Minibinder variants against a Bacillaceae anti-sigma factor antagonist

Target, the anti-sigma factor antagonist: MEMRQGAICTLTWTEDITLNNVESFRQALEQLLTERADQLIVNMEAVSYINSAGLGMIADSVMAARARQKELVVAGVKGSLAEIFHIVKFSSFIKLFATEKEAIDYFSGE

Starting design, an 83-residue minibinder: SNFLNGLTPKEQVQALEAALKKDLGDKYSEVEGEVRKLAEETGVEDKESFLKYLSRVFDWAKKNGNEDAMGVVVKFIAAVLAN

Folding the sequences together gives this model.
Amino acid sequence: MEMRQGAICTLTWTEDITLNNVESFRQALEQLLTERADQLIVNMEAVSYINSAGLGMIADSVMAARARQKELVVAGVKGSLAEIFHIVKFSSFIKLFATEKEAIDYFSGE
Amino acid sequence: SNFLNGLTPKEQVQALEAALKKDLGDKYSEVEGEVRKLAEETGVEDKESFLKYLSRVFDWAKKNGNEDAMGVVVKFIAAVLAN
């Protein structure tokens, strides 16, 4: 995983989210929420699969961001991942983008 | 494996209500009536009717701008679809 800081803080996750790493994913999300930036991106462009625990952690992180007057969006939501996110109502709950560039453009007002 | 494993349909509805009460705290009273009304109207008896119920609660919460309730409900939808 990689985290970049600035006016926008981006967590880049590069593995499928499974029982083997979901606690590490939770800890990375918690770290992202504590960053100074109010505009947060979870980049999942390298992720093809997420289990239900990972989905729940994303939902928890979105709610925690909102409670702290921050906005968390998810990038890399395309193909089968986009279908999963739509079925679980995430497309109606969170701002989702196919690429990190689109998420950055969203925060920049473009 | 998830927190809904082994629960009857009635227990699953009760689990949602408990999760909403825990997360919304004092604001649970704002959703309690509709949450119970939708459970009764939907008639939750199996996985399919529970998903229908969850979708209805989500849509109502969205219409009313209750983002905290939306977040709780999406976690339940994800858990049901993982089974």
């Amino acid at each position: 995983m990689e985290m970049r800081q600035g006016a926008i803080c981006t967590l880049t996750w590069t593995e499928d989210i499974t029982l083997n790493n979901v606690e590490s994913f939770r800890q990375a999300l918690e770290q992202l929420l504590t960053e100074r930036a109010d505009q947060l991106i979870v980049n999942m462009e390298a992720v093809s699969y997420i289990n239900s625990a990972g989905l729940g952690m994303i939902a928890d992180s979105v709610m925690a961001a909102r409670a702290r007057q921050k906005e968390l969006v998810v990038a890399g939501v395309k193909g089968s991942l986009a279908e999963i996110f739509h079925i679980v109502k995430f497309s109606s709950f969170i701002k989702l983008f196919a690429t990190e560039k689109e998420a950055i453009d969203y925060f920049s007002g473009e | 494996s998830n927190f809904l494993n082994g629960l009857t349909p009635k227990e699953q509805v009760q689990a949602l209500e408990a999760a909403l009460k825990k997360d919304l705290g004092d604001k649970y009273s704002e959703v309690e009536g509709e949450v119970r009304k939708l459970a009764e109207e939907t008639g939750v008896e199996d996985k399919e009717s529970f998903l229908k119920y969850l979708s209805r609660v989500f849509d109502w919460a969205k219409k009313n701008g209750n983002e905290d309730a939306m977040g709780v409900v999406v976690k339940f939808i994800a858990a049901v679809l993982a089974n």

The site on the target was mostly helical. It combined hydrophobic residues (Leu55, Ala59, Met63, Ile84, Ile87, Val88, Phe90, Phe93) with the small Ser52, Gly56 and Ser92 and the charged Asp60, Arg66 and, in a loop, Lys89. All structures and binding outcomes here are computational predictions that only experiments could confirm. Each step was compared with the parent, the best design up to that point.

Step 1 changed Val74 to Ile in binder helix 4, and the ranking stayed about the same. Neither the start nor the variant could be placed reliably on the target, so there were no contacts by which to judge the extra methyl group. The start remained the parent.

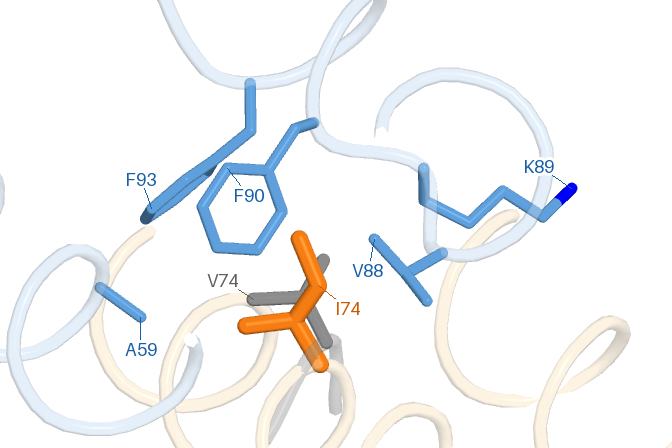
Binder Val74 to Ile, with the old side chain gray, the new one orange and target residues, including Lys89, Phe90 and Phe93, blue. Here and below, any dashes link polar atoms that lie close in one sampled model; the text counts only contacts that most of the models share.

Step 2 changed Ala82 to Phe near the end of helix 4, and predicted affinity rose sharply. The binder now took a well-defined position, with the new ring against target Ile84 and Val88. A large nonpolar side chain probably anchored the helix on a hydrophobic patch that alanine could hardly cover. This variant became the parent.

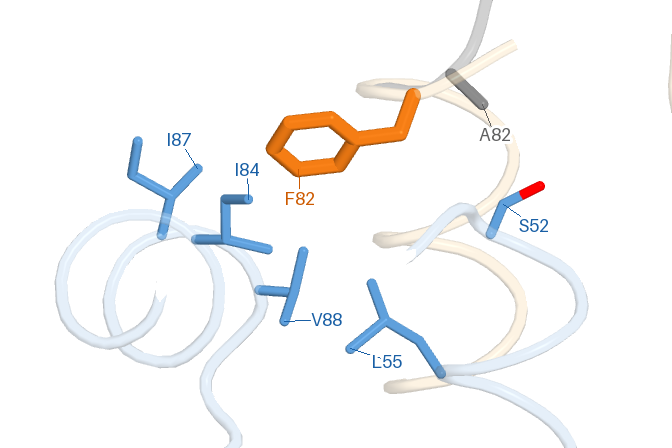
Binder Ala82 to Phe, with target Ser52, Leu55, Ile84, Ile87 and Val88.

Step 3, Gly71 to Asn in helix 4, left predicted affinity essentially unchanged. Glycine had only grazed target Ala59 and Phe93. Asparagine rested against both and Met63 and hydrogen-bonded to target Asp60, while binder Glu67 also reached Met63. The cost of partly burying a polar amide may have offset these gains. The edit was not kept.

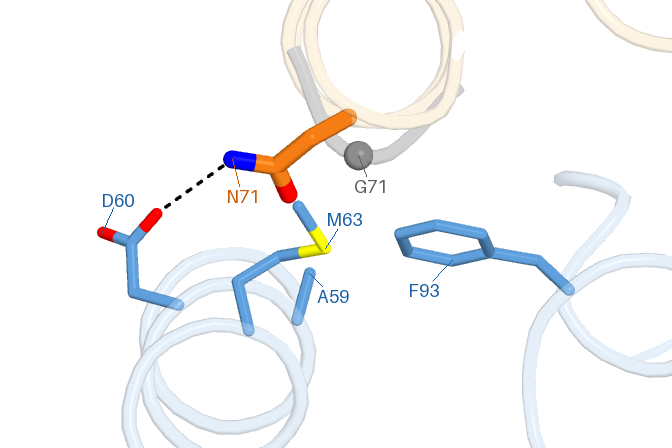
Binder Gly71 to Asn, with target Ala59, Asp60, Met63 and Phe93.

In step 4, Phe58 to Gln in helix 3 was strongly disfavored by the calculation. The ring had lain against target Lys89, Ser92 and Phe93, and without it the model found no dependable binding mode. A flexible, polar glutamine presumably could not replace that broad nonpolar surface. Phe58 stayed.

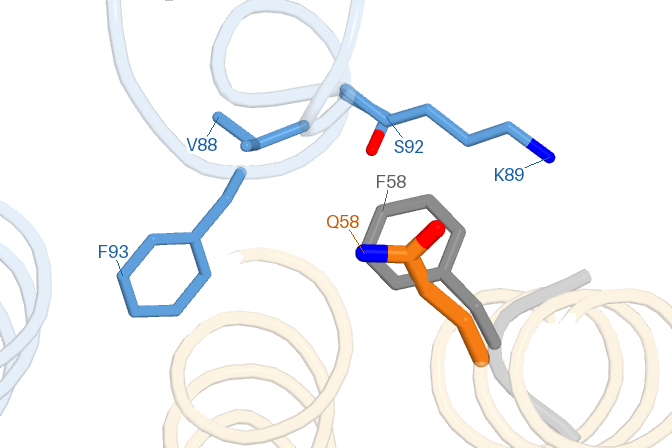
Binder Phe58 to Gln, beside target Val88, Lys89, Ser92 and Phe93.

Step 5 changed Met70 to Thr in helix 4, and the variant ranked lower. Methionine had packed against target Phe93, which the shorter threonine only brushed. A new hydrogen bond from binder Lys62 to the backbone of target Ser92 apparently did not make up for the lost reach, and Met70 was retained.

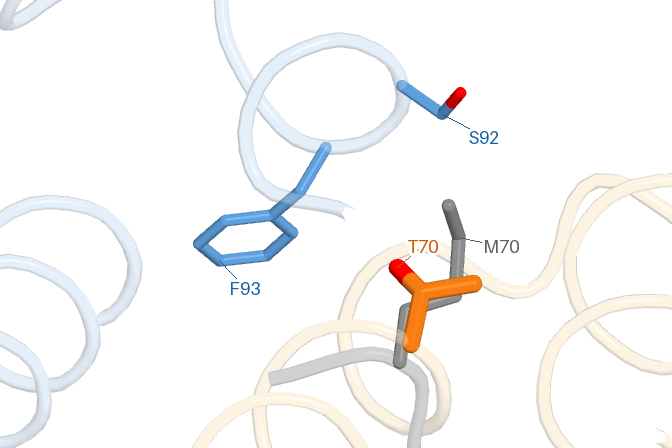
Binder Met70 to Thr, with target Ser92 and Phe93.

Step 6 repeated Val74 to Ile, now alongside Phe82, and predicted affinity increased. Isoleucine met the same target residues as valine, Lys89, Phe90 and Phe93, and binder Phe82 gained contact with target Ile87. The extra methyl probably filled this largely aromatic hollow better, a benefit that may have needed an already anchored binder, which step 1 lacked. The parent now carried Ile74 and Phe82.

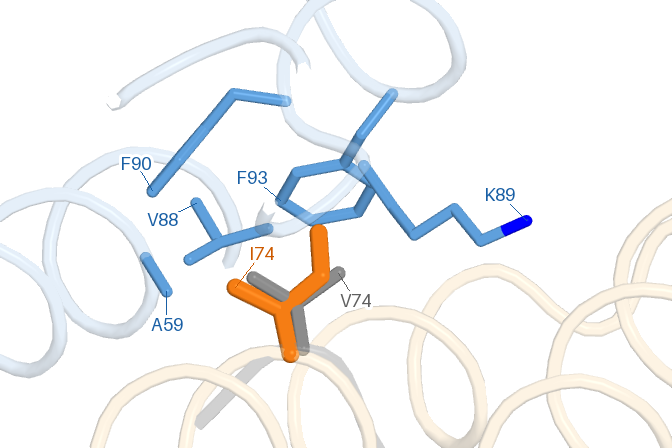
Binder Val74 to Ile, among target Ala59, Val88, Lys89, Phe90 and Phe93.

Step 7, Leu81 to Gly near the end of helix 4, was predicted to impair binding severely. Leucine had covered target Ile87. Glycine made no lasting contact, and binder Phe82 lost Ile87 too. Besides removing hydrophobic surface, glycine may have loosened the helix end. The edit was dropped.

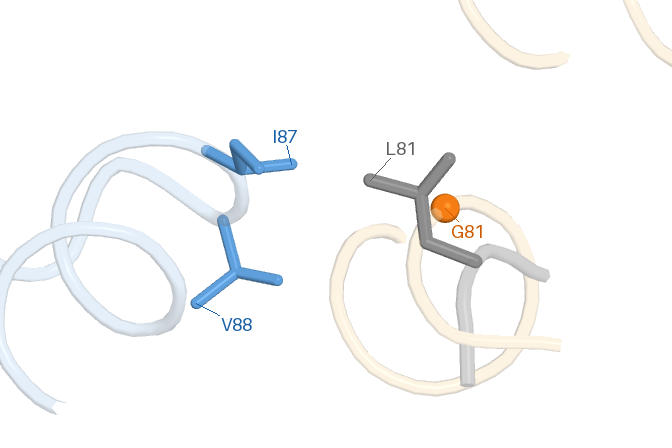
Binder Leu81 to Gly, with target Ile87 and Val88.

Step 8 changed Ile74 to Lys, and predicted affinity fell steeply. Isoleucine had sat against target Lys89, Phe90 and Phe93, whereas the variant had no trustworthy placement. A positive charge was probably costly between aromatic rings and next to the target's own lysine. The parent kept Ile74.

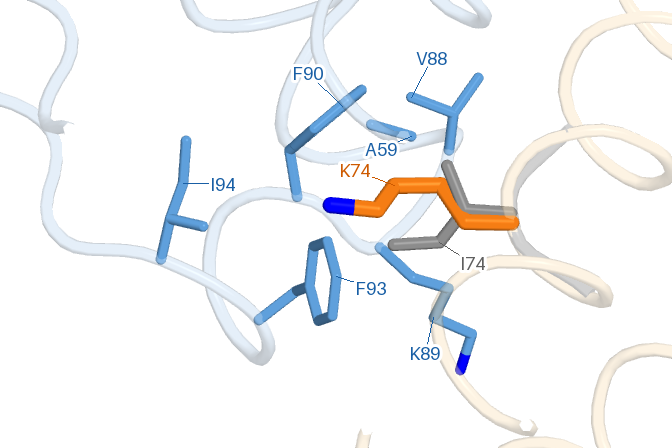
Binder Ile74 to Lys, with the variant laid onto the parent's pose near target Lys89, Phe90 and Phe93.

With Gly71 to Trp in step 9, the design ranked far lower. Glycine had made only glancing contact with target Ala59, Met63 and Phe93, and with tryptophan the binding geometry became uncertain. Since asparagine had been tolerated, the gap seemed to admit a modest side chain but not a bulky indole. Gly71 remained.

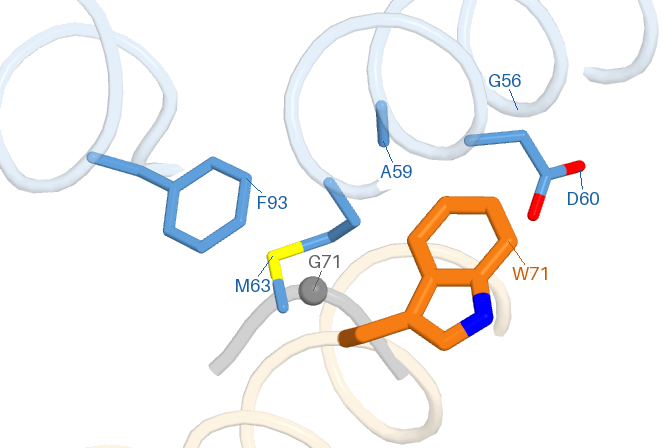
Binder Gly71 to Trp, with target Gly56, Ala59, Asp60, Met63 and Phe93.

Step 10 changed Lys75 to Tyr in helix 4, and predicted affinity decreased greatly. Lysine had lain along target Gly56 and Asp60, forming a salt bridge with the latter, while tyrosine kept only Gly56. Binder Ile74 also lost target Lys89, and binder Phe82 lost target Ile87. This suggested that the edit both removed a charge pair and shifted the helix. It was discarded.

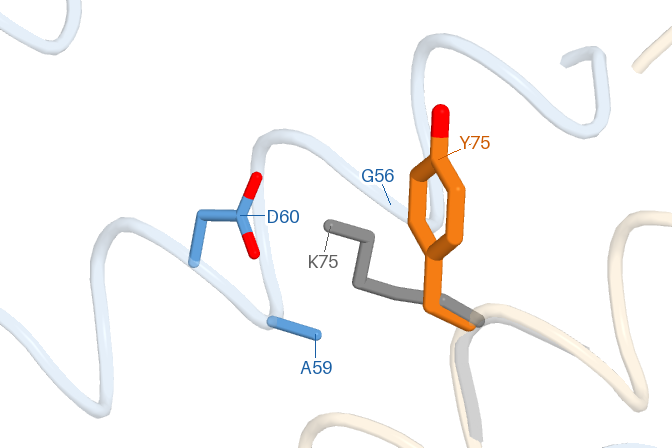
Binder Lys75 to Tyr, near target Gly56, Ala59 and Asp60.

In step 11, Phe82 to His ranked far below the parent. Phenylalanine had contacted target Ile84, Ile87 and Val88, but with histidine, as earlier with alanine, the complex could not be modelled with confidence. A ring alone was evidently not enough, and the more polar imidazole probably suited this aliphatic patch poorly. Phe82 stayed.

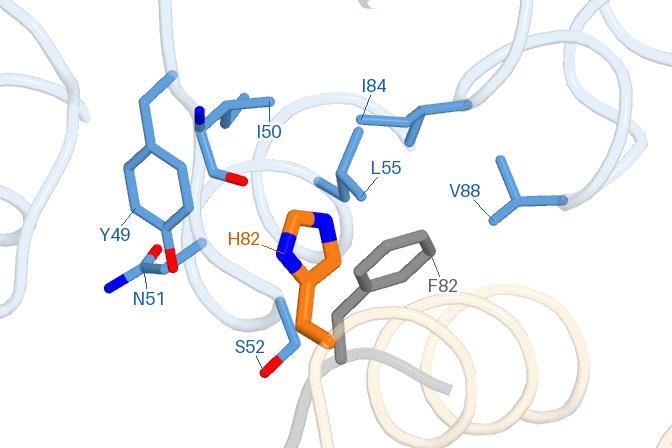
Binder Phe82 to His, with target residues including Ser52, Leu55, Ile84 and Val88.

Step 12, Ala78 to Ile in helix 4, was predicted to improve binding greatly. Alanine had touched target Ser52 and Leu55, and isoleucine kept both while extending to Val88 and Phe90, likely filling a hydrophobic space. Binder Ile77 moved from target Val88 to Lys89, binder Asp59 lost its salt bridge to Lys89, and binder Phe82 left target Ile84. The deeper packing apparently outweighed these losses, and Ile78 joined Ile74 and Phe82 in the parent.

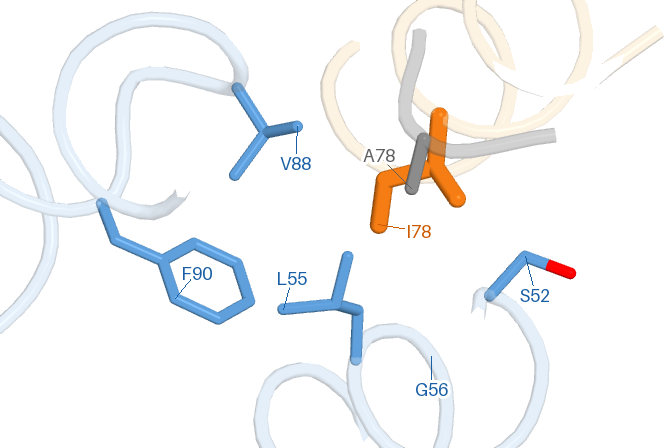
Binder Ala78 to Ile, with target Ser52, Leu55, Gly56, Val88 and Phe90.

Step 13 changed Ile78 to Leu, and predicted affinity fell sharply. Leucine held target Leu55 and Val88 but lost Ser52 and Phe90. The salt bridge from binder Asp59 returned, yet binder Ile77 and Leu81 lost target Lys89 and Ile87, respectively. The two isomers are equal in size, so the pocket seemed sensitive to where the side chain branched. Ile78 was retained.

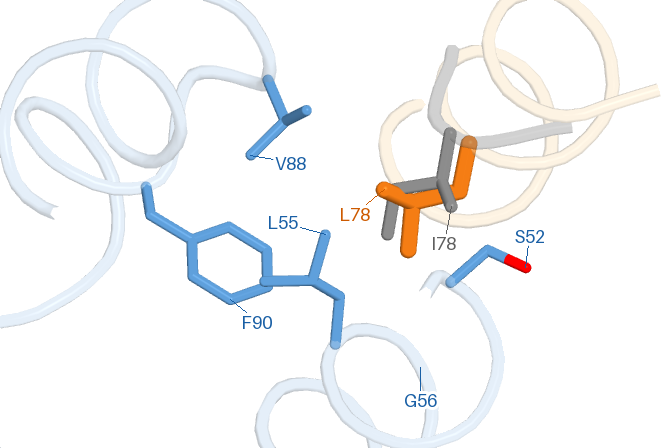
Binder Ile78 to Leu, among target Ser52, Leu55, Gly56, Val88 and Phe90.

In step 14, Ile77 to Glu in helix 4 was heavily disfavored by the calculation. Glutamate kept isoleucine's contact with target Lys89 and added a salt bridge to it. Binder Phe82 gained target Val88, while binder Ile74 lost Lys89. These contacts did not readily explain so large a fall, though a carboxylate may have been costly beside the hydrophobic patch. The parent was unchanged.

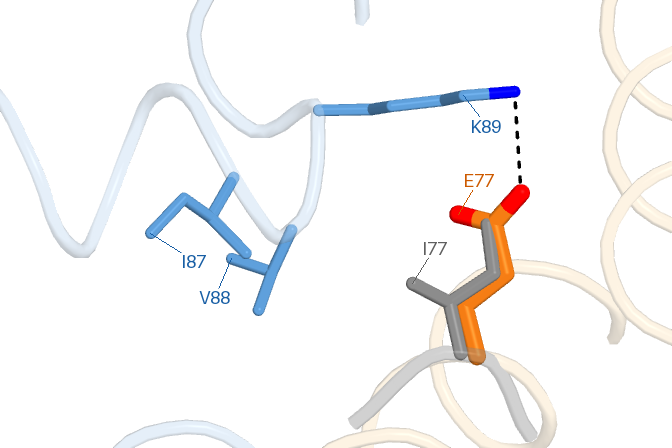
Binder Ile77 to Glu, with target Ile87, Val88 and Lys89.

Step 15 changed Lys75 to Asn, and predicted affinity decreased. The packing and salt bridge with target Asp60 gave way to a hydrogen bond. A neutral link to Asp60 was probably a partial substitute, consistent with a milder penalty than for tyrosine, which had no such link. Lys75 stayed.

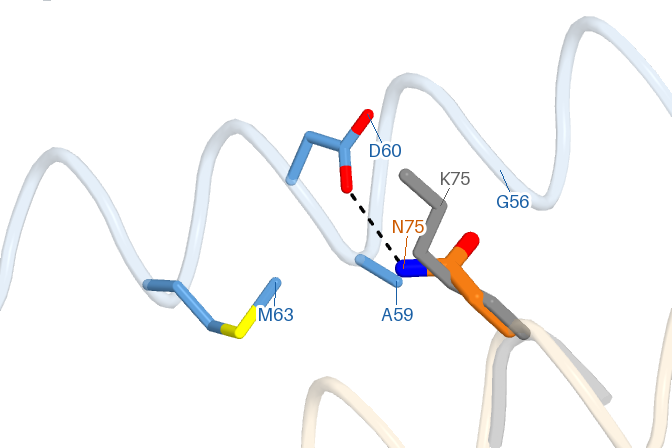
Binder Lys75 to Asn, near target Gly56, Ala59, Asp60 and Met63.

Step 16, Glu67 to Gln early in helix 4, ranked about level with the parent. Glutamine still lay against target Arg66 but lacked glutamate's salt bridge to it. That charge pair seemed to contribute little, perhaps because water screened it at the edge of the site. The edit was not carried forward.

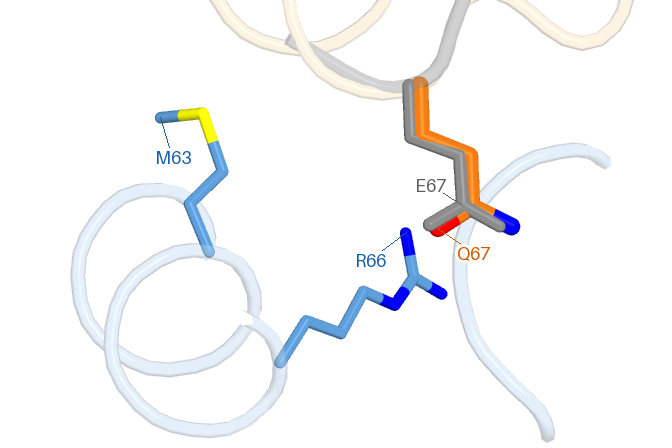
Binder Glu67 to Gln, with target Met63 and Arg66.

The best design overall came from step 12. It combined Val74 to Ile, Ala78 to Ile and Ala82 to Phe, ranked far higher than the start and had a confidently modelled interface.

Final sequence: SNFLNGLTPKEQVQALEAALKKDLGDKYSEVEGEVRKLAEETGVEDKESFLKYLSRVFDWAKKNGNEDAMGVVIKFIIAVLFN

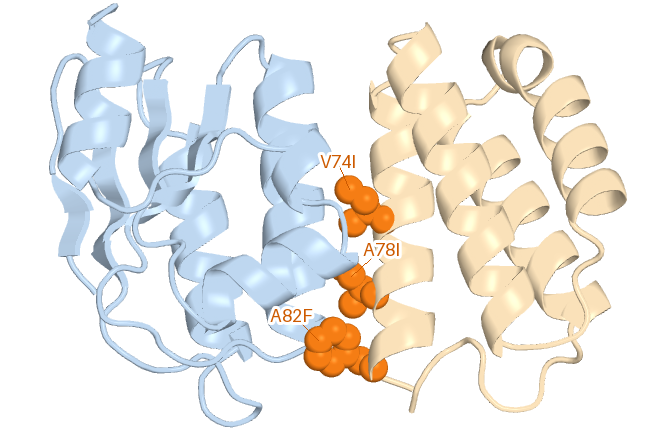
The final complex, with the target pale blue, the binder pale orange and the side chains that differ from the start as orange spheres.

Against this target, the predictions favored a closely fitted hydrophobic face on binder helix 4. Met70 reached target Phe93, Ile74 met Lys89, Phe90 and Phe93, and the β-branched Ile78 fitted among Ser52, Leu55, Val88 and Phe90. Binder Ile77 lay on target Lys89 and Leu81 on Ile87. Position 82 did best with a large nonpolar ring, which finished against target Ser52 and Leu55, and helix 3 supplied another ring, Phe58, against target Lys89 and Ser92. Among the charges, the calculation favored binder Lys75 opposite target Asp60 and was indifferent between glutamate and glutamine at 67. It disfavored polar or charged replacements at binder positions 58, 70, 74, 77 and 82, tryptophan's bulk at 71, leucine's shape at 78 and glycine at 81. An added hydrogen bond or salt bridge did not by itself raise predicted affinity; every predicted gain came from a larger nonpolar side chain that appeared to fit the space available.